Student: The target, a cupin type-2 domain-containing protein, mixes exposed aromatic and aliphatic side chains with glutamates, arginines and glycine-rich loops. How can a binder cover the greasy parts while accommodating the charges and backbone groups around them?

The target sequence is: MPEGHRSAVERPNVGRRDIVERRGTPPDDHHHQGRVRAPARPGRRGRDDTLITTPSAGGENRITSGMSVYPVGSGAPLHSHNCDEHVTVLDGEAEVWVDGEVTRLERYDTTYIPSPVPHLFRNAGGTPLRILWVYSSGHVTRTFTETSRTVEHLSAEDRMGRG

The starting minibinder, 81 residues long, is: DEDYYLYGGYEFEDSKGNEIELRILYYPSEFDENRVVVLLAYDNKKYKLSKEQLEKIKESAIKVLKKLLGKNVKVYIFREK

Predicted complex (target, then binder):
Amino acid sequence: MPEGHRSAVERPNVGRRDIVERRGTPPDDHHHQGRVRAPARPGRRGRDDTLITTPSAGGENRITSGMSVYPVGSGAPLHSHNCDEHVTVLDGEAEVWVDGEVTRLERYDTTYIPSPVPHLFRNAGGTPLRILWVYSSGHVTRTFTETSRTVEHLSAEDRMGRG
Amino acid sequence: DEDYYLYGGYEFEDSKGNEIELRILYYPSEFDENRVVVLLAYDNKKYKLSKEQLEKIKESAIKVLKKLLGKNVKVYIFREK
Repeated sequence: MPEGHRSAVERPNVGRRDIVERRGTPPDDHHHQGRVRAPARPGRRGRDDTLITTPSAGGENRITSGMSVYPVGSGAPLHSHNCDEHVTVLDGEAEVWVDGEVTRLERYDTTYIPSPVPHLFRNAGGTPLRILWVYSSGHVTRTFTETSRTVEHLSAEDRMGRG
Repeated sequence: DEDYYLYGGYEFEDSKGNEIELRILYYPSEFDENRVVVLLAYDNKKYKLSKEQLEKIKESAIKVLKKLLGKNVKVYIFREK
């Protein structure tokens, strides 16, 4: 009911238990309270990666470069690399979650991510996100921050997510 | 369908009754179907949070999100720039 507060908007009675104007707070209620506010929306996988660098004669590339296209609502898991990375936004809007900070990037913004700083990119806009990445090594790994598991960049294990 | 990233807000009330708003991003673990990775971000121009306060926010998110999602969680905290 509009003036009676919609249950989804007014924090139904479950919010009452989370309201901390407690009279003589019980010992168990000294925990700090948290709740998810506003609908969580699912993200999507579907990043398309295209390698630009080709093997040099003798296999001595000193950089690896390529492009990724992130569909709306998509992102990558938190990870790090064995080398440094530069990323430039070619189109769209990105967020980079890096070294404990979140920064928004738009077309032609560039970020430098030194090894082994954990980071991720996600599409923060309403159109596909296109980024150019350059790694400072011809051999690139990805280490997932959550598990410390390392995979080869663009290997099957690197792409085992959905899309 | 399996969701990769979920976006929303996370509201935390500290011991003094102050409400602290964070953005939340979470996604299933790549290698453990029983775990979810949770990223929280707060505006550090709006909130001056001590290391102790950040730990309590982390503890609350672990408890709340484990109950909500039915999975173990790992939480990382970020600052909005």

Tutor: We can compare each mutant with the baseline, the best design so far. All structures and changes in binding here come from prediction, not measurement.

Student: What does Y27E, in the binder's second strand, do?

Tutor: It gives a poorer predicted binder. The tyrosine rests against target P77 and hydrogen-bonds to the backbone of target L78. Glutamate only grazes them, and the binder shifts. A charged group probably substitutes badly for a ring on this nonpolar patch.

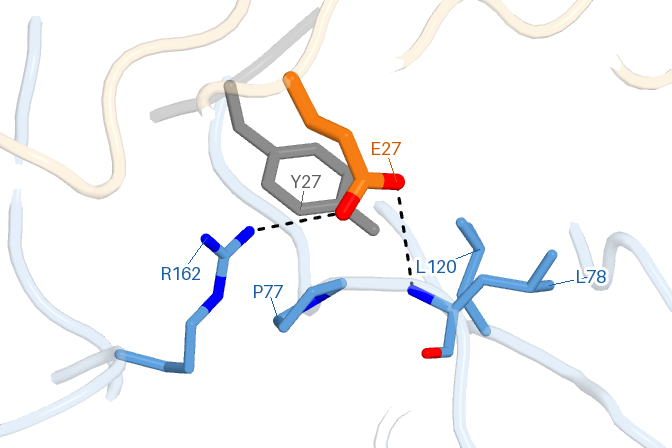
Y27E beside target P77, L78 and L120, with the old side chain gray, the new one orange and target residues blue. In every panel, a dashed line is a polar contact in that particular model; only those that persist from model to model count as bonds in the text.

Student: And F78H+E80I, in the fourth strand?

Tutor: That mutant is predicted to bind worse. Binder F78 covers target L78, W97, V98 and G100 through V102, whereas histidine reaches just L78 and T145. The binder docks differently, with I80 taking over much of the patch, unlike the loosely engaged glutamate it replaces. That apparently fails to compensate.

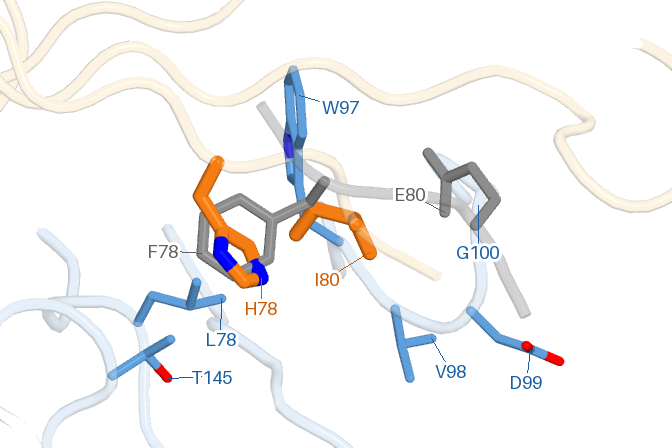
F78H+E80I near target L78, W97, V98 and T145, with the old binder laid onto the new pose.

Student: How about Y4G+E11D, in the opening loop and first strand?

Tutor: Predicted binding is about the same. Glycine gives up the tyrosine's contact with target R45. Aspartate keeps a backbone hydrogen bond to target R35 and adds salt bridges to target R35 and R37. The effects may cancel, or both may be small.

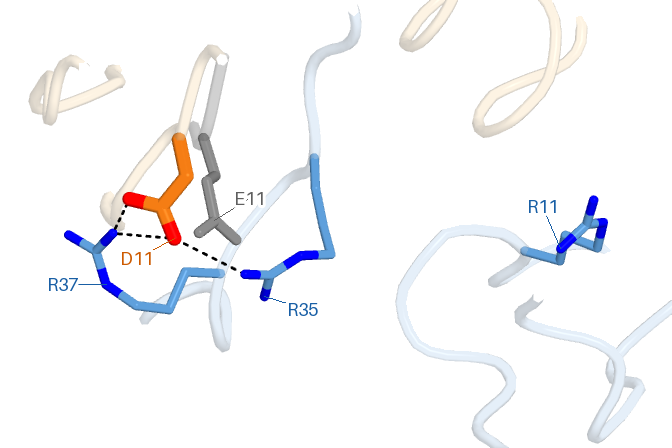
E11D with target R11, R35 and R37.

Student: What happens with Y7R, in the first strand?

Tutor: It is a better predicted binder and becomes the baseline. The local contacts don't explain why: a backbone hydrogen bond to target R41 disappears, and the arginine lies near the like charge of target R122. The benefit may arise in the binder's opening loop, where D3 now meets target G73, and Y4 gains a backbone hydrogen bond to that glycine and contact with target S74.

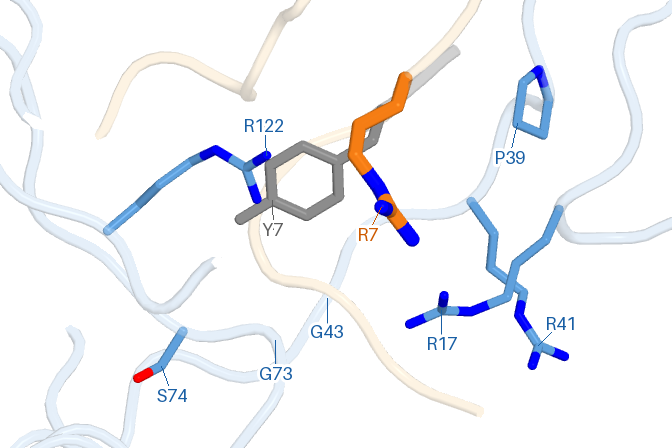
Y7R with target R41, G73, S74 and R122.

Student: What about E11D+F12N, along the same strand?

Tutor: Predicted binding hardly changes, so the baseline stays. Binder E11, which in this baseline forms salt bridges with target R35 and R37, loses them, and position 12 leaves target H32. The binder adopts a different pose, suggesting these contacts are replaceable.

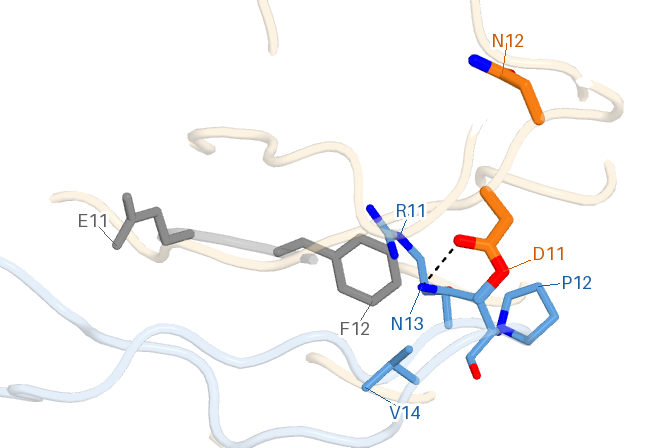
E11D+F12N near target R11 and N13, with the old binder laid onto the new pose.

Student: How does D3V, in the opening loop, fare?

Tutor: It is predicted to bind worse. The aspartate touches target G73 and shares a backbone hydrogen bond with target G43; valine merely brushes target V20. The binder moves, and its Y4 loses the bond to G73. A branched, greasy residue may suit this loop's shape poorly.

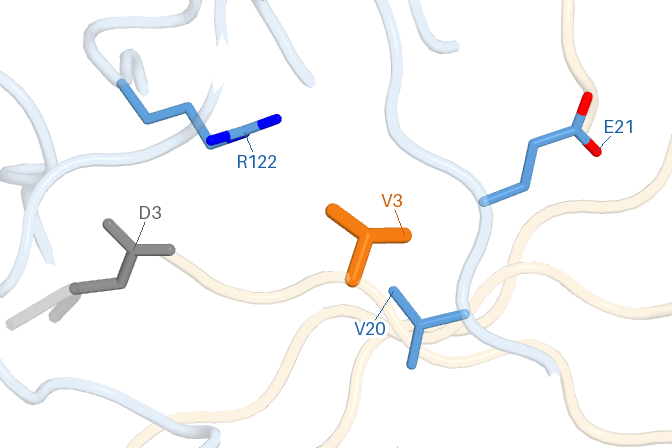
D3V near target V20, E21 and R122, with the old binder laid onto the new pose.

Student: And R7K+L39V, in the first and third strands?

Tutor: The result is a far poorer predicted binder. Lysine keeps the charge but scarcely reaches target R122. Binder L39 spans target W97 and L120, while the shorter valine retains only W97, and binder F31 loses target R149 as the pose changes. Thinner hydrophobic coverage could contribute, but neither mutation is isolated.

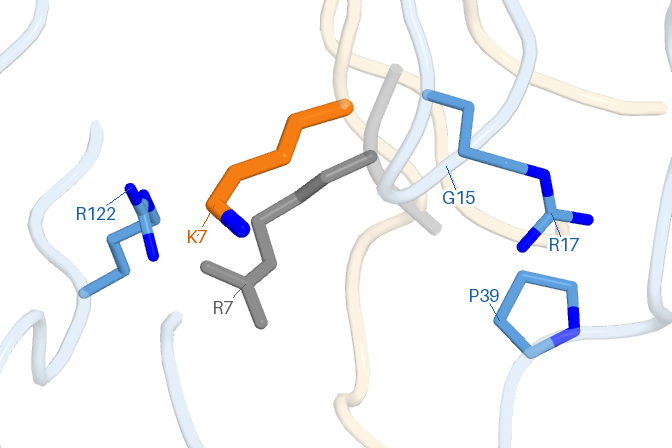
R7K with target R17, P39 and R122.

Student: What does R23I do in the second strand?

Tutor: This mutant is predicted to bind worse. Isoleucine preserves contact with target W97 but cannot replace arginine's salt bridge to target E95. Binder R7 pairs with E95 instead, while the opening loop loses target G73 and S74. Arginine seems useful here because it offers both a nonpolar stem and a charged tip.

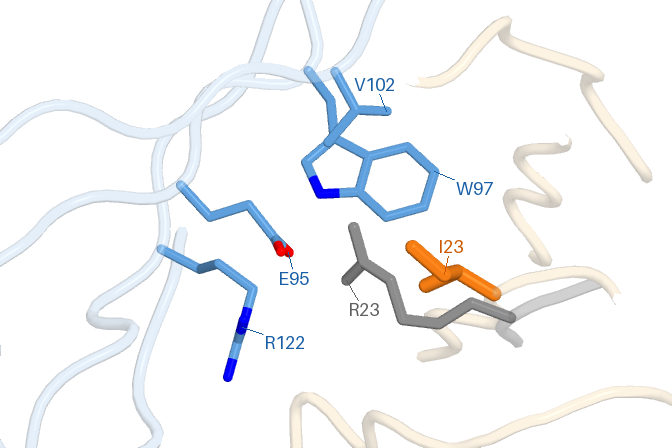
R23I with target E95, W97 and R122.

Student: What about Y5F+L68E, in the opening loop and the helix?

Tutor: Together they make a better predicted binder, and both join Y7R in the baseline. Phenylalanine keeps the ring's contacts with target G75, L120 and R122, without tyrosine's hydrogen bond to the target A76 backbone. Binder L68 lies against target R22 and V36, whereas glutamate only skims V36. The pose adjusts, but these losses don't explain the gain, and neither mutation can take sole credit.

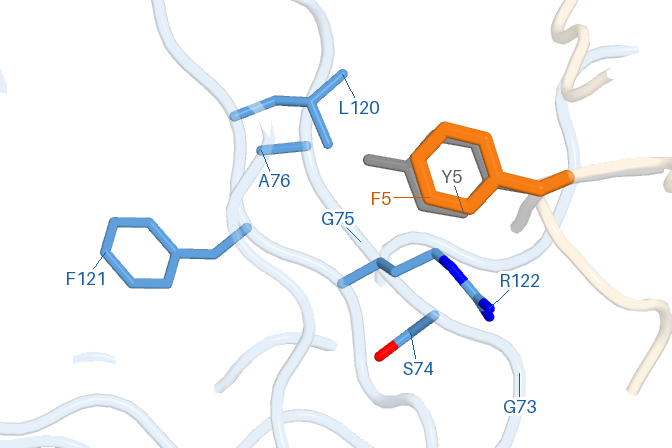
Y5F with target G75, A76, L120 and R122.

Student: And D3V+L6V, in the opening loop and first strand?

Tutor: That pair is predicted to bind far worse. Binder D3 loses target G73, binder L6 loses target P39, and neither valine finds a lasting partner in the new docking arrangement.

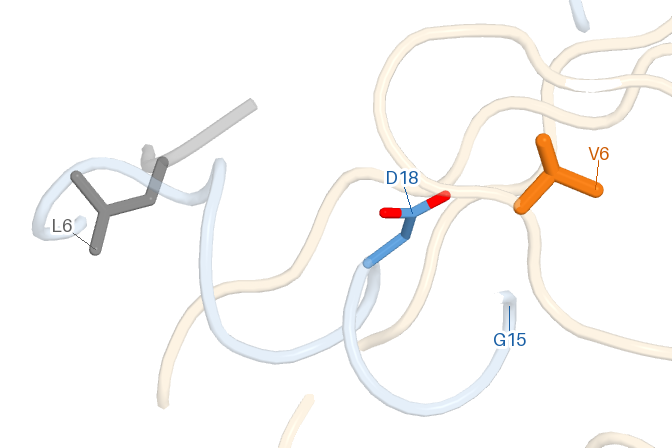
L6V near target G15 and D18, with the old binder laid onto the new pose.

Student: What does L6V do alone?

Tutor: Predicted binding stays about level, and the baseline is kept. Contact with target P39 again disappears, so it looks dispensable. This points to D3V, alone or in combination, as the pair's problem.

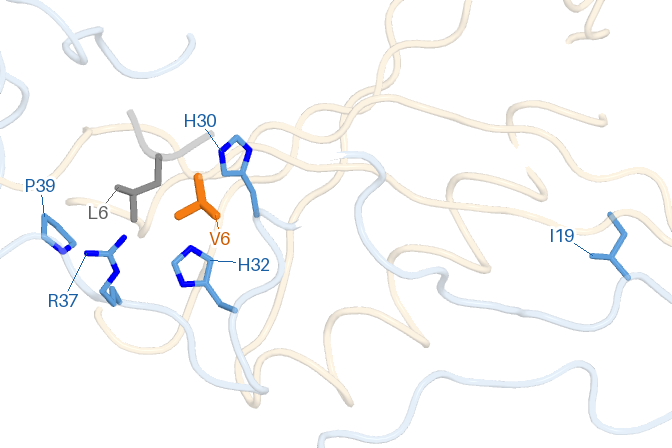
L6V with target I19, R37 and P39.

Student: How about D1G+Y4P, both in the opening loop?

Tutor: It is a far poorer predicted binder. Glycine removes the salt bridge to target R44. Binder Y4 lies along target S74 through P77 and hydrogen-bonds to G73 through its backbone; proline keeps none of this. Its constrained backbone and missing amide hydrogen may matter, though the lost charge could too.

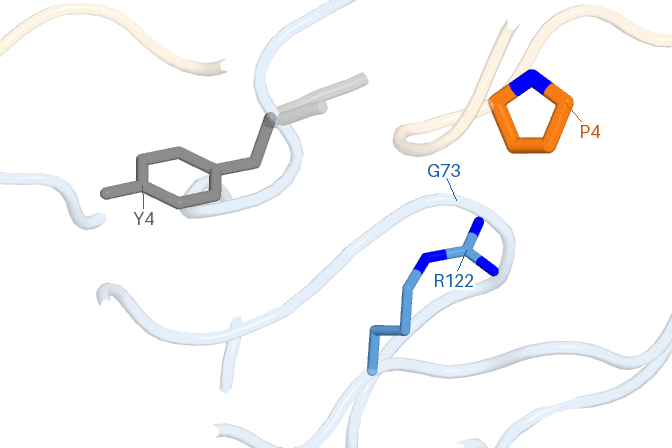
Y4P near target G73 and R122, with the old binder laid onto the new pose.

Student: What comes of E19W+P28R, in the second strand?

Tutor: They are predicted to bind far worse. Tryptophan reaches target R23 from a previously unengaged position, and position 28 trades target P42 for P39. As the binder shifts, its own R23 loses target E95 and W97, which may outweigh the new contacts.

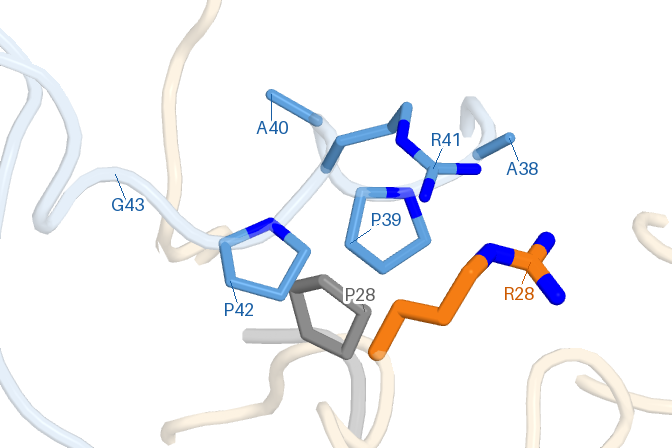
P28R with target P39, R41 and P42.

Student: And R7L+E80D, in the first and fourth strands?

Tutor: This too is a far poorer predicted binder. Leucine removes the like-charge pairing with target R122 but hardly engages target P39, and position 80 stays marginal beside target V102. Binder Y4 loses its bond to target G73, and binder R23 leaves target W97. Arginine at position 7 may support the pose indirectly, although E80D clouds that inference.

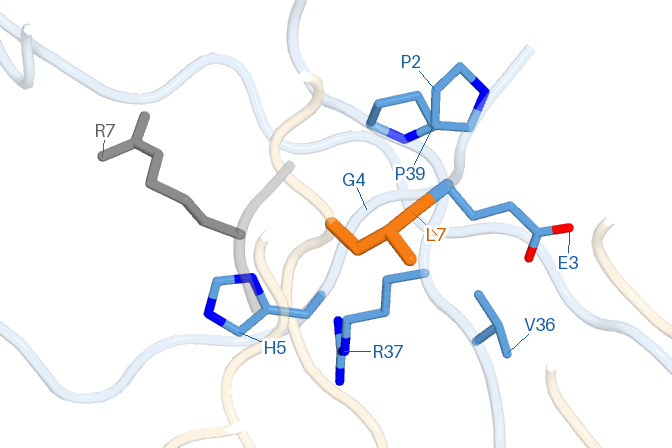
R7L with target V36, R37 and P39.

Student: What does Y4G do by itself on this baseline?

Tutor: It is predicted to bind worse. Without the ring, coverage of target S74 through P77 largely vanishes, even though binder F5 takes over the backbone bond to target G73. Y4G+E11D is neutral in the starting design, but there the tyrosine meets target R45, so its value seems to depend on where it sits.

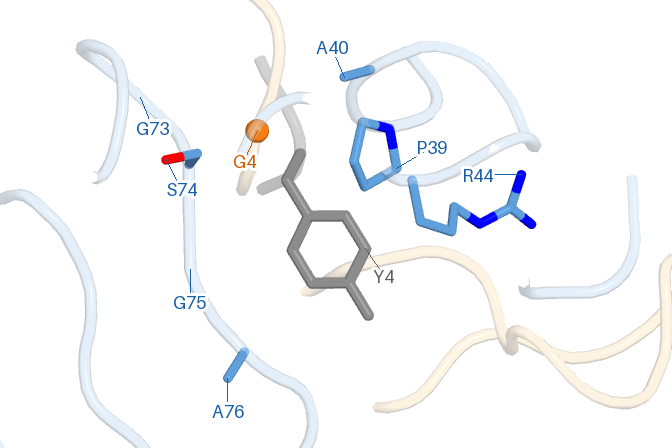
Y4G with target G73, S74, G75 and A76.

Student: How about K67E, in the helix?

Tutor: Predicted binding is essentially unchanged, and the mutation is not kept. Neither residue makes lasting contact with the target, which probably explains why reversing the charge is tolerated despite a shift in pose.

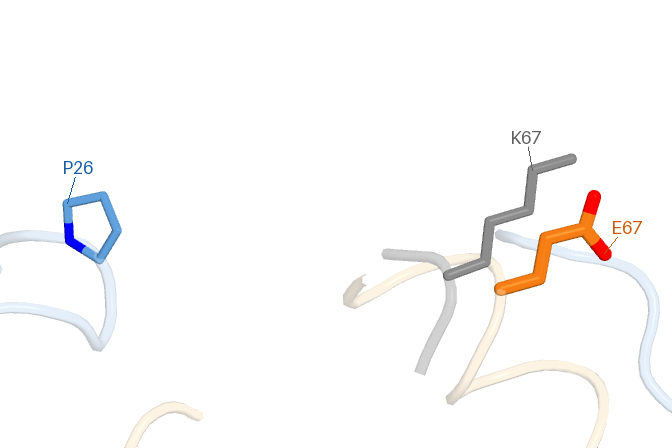
K67E with target P26.

Student: And L25V, in the second strand?

Tutor: It is predicted to bind about as well as the baseline, which stays. Leucine touches target W97 and R122, and valine retains W97. A smaller nonpolar side chain appears sufficient here.

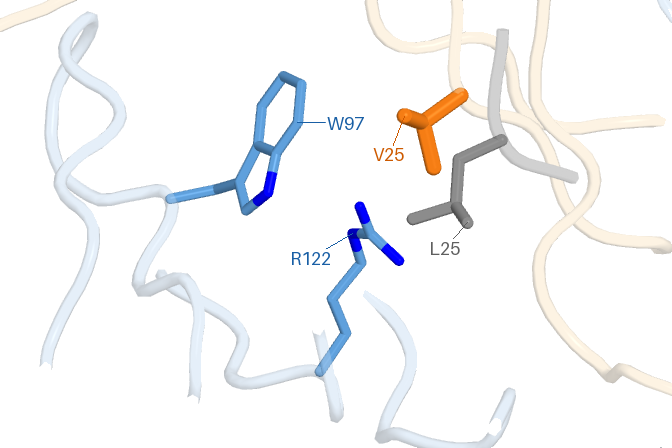
L25V with target W97 and R122.

Student: Which design comes out best overall?

Tutor: The one carrying Y5F+Y7R+L68E, a far better predicted binder than the start, with a confidently modelled interface.

Its sequence is: DEDYFLRGGYEFEDSKGNEIELRILYYPSEFDENRVVVLLAYDNKKYKLSKEQLEKIKESAIKVLKKELGKNVKVYIFREK

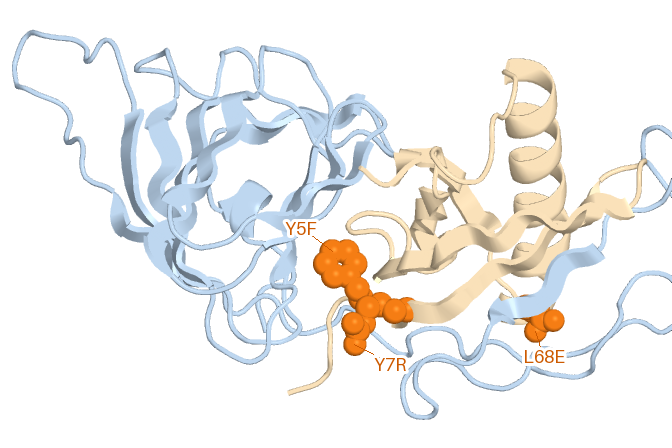
The final complex, with the target pale blue, the binder pale orange and the Y5F+Y7R+L68E side chains as orange spheres.

Student: So what does this target want from a binder?

Tutor: The predictions favor nonpolar coverage of target L78, W97 and L120, supplied by binder F5, L25, L39, A41 and F78, with room for valine at position 25. They also favor tyrosines at binder positions 4 and 27, along the target loop from G73 to L78, and aspartate over valine at position 3.

Around that patch, they favor binder R23 paired with target E95, and arginine over tyrosine at position 7, for unclear reasons. F5 and E68 are supported only as a pair. Binder F31 against target F144, and salt bridges from binder R35 and R79 to target E146 and E101 respectively, extend the modelled interface, though no mutant tests them.

The changes to avoid, by these predictions, are stripping the ring from binder position 4 or 27, making position 23 purely hydrophobic, and combinations that pull the opening loop away from target G73.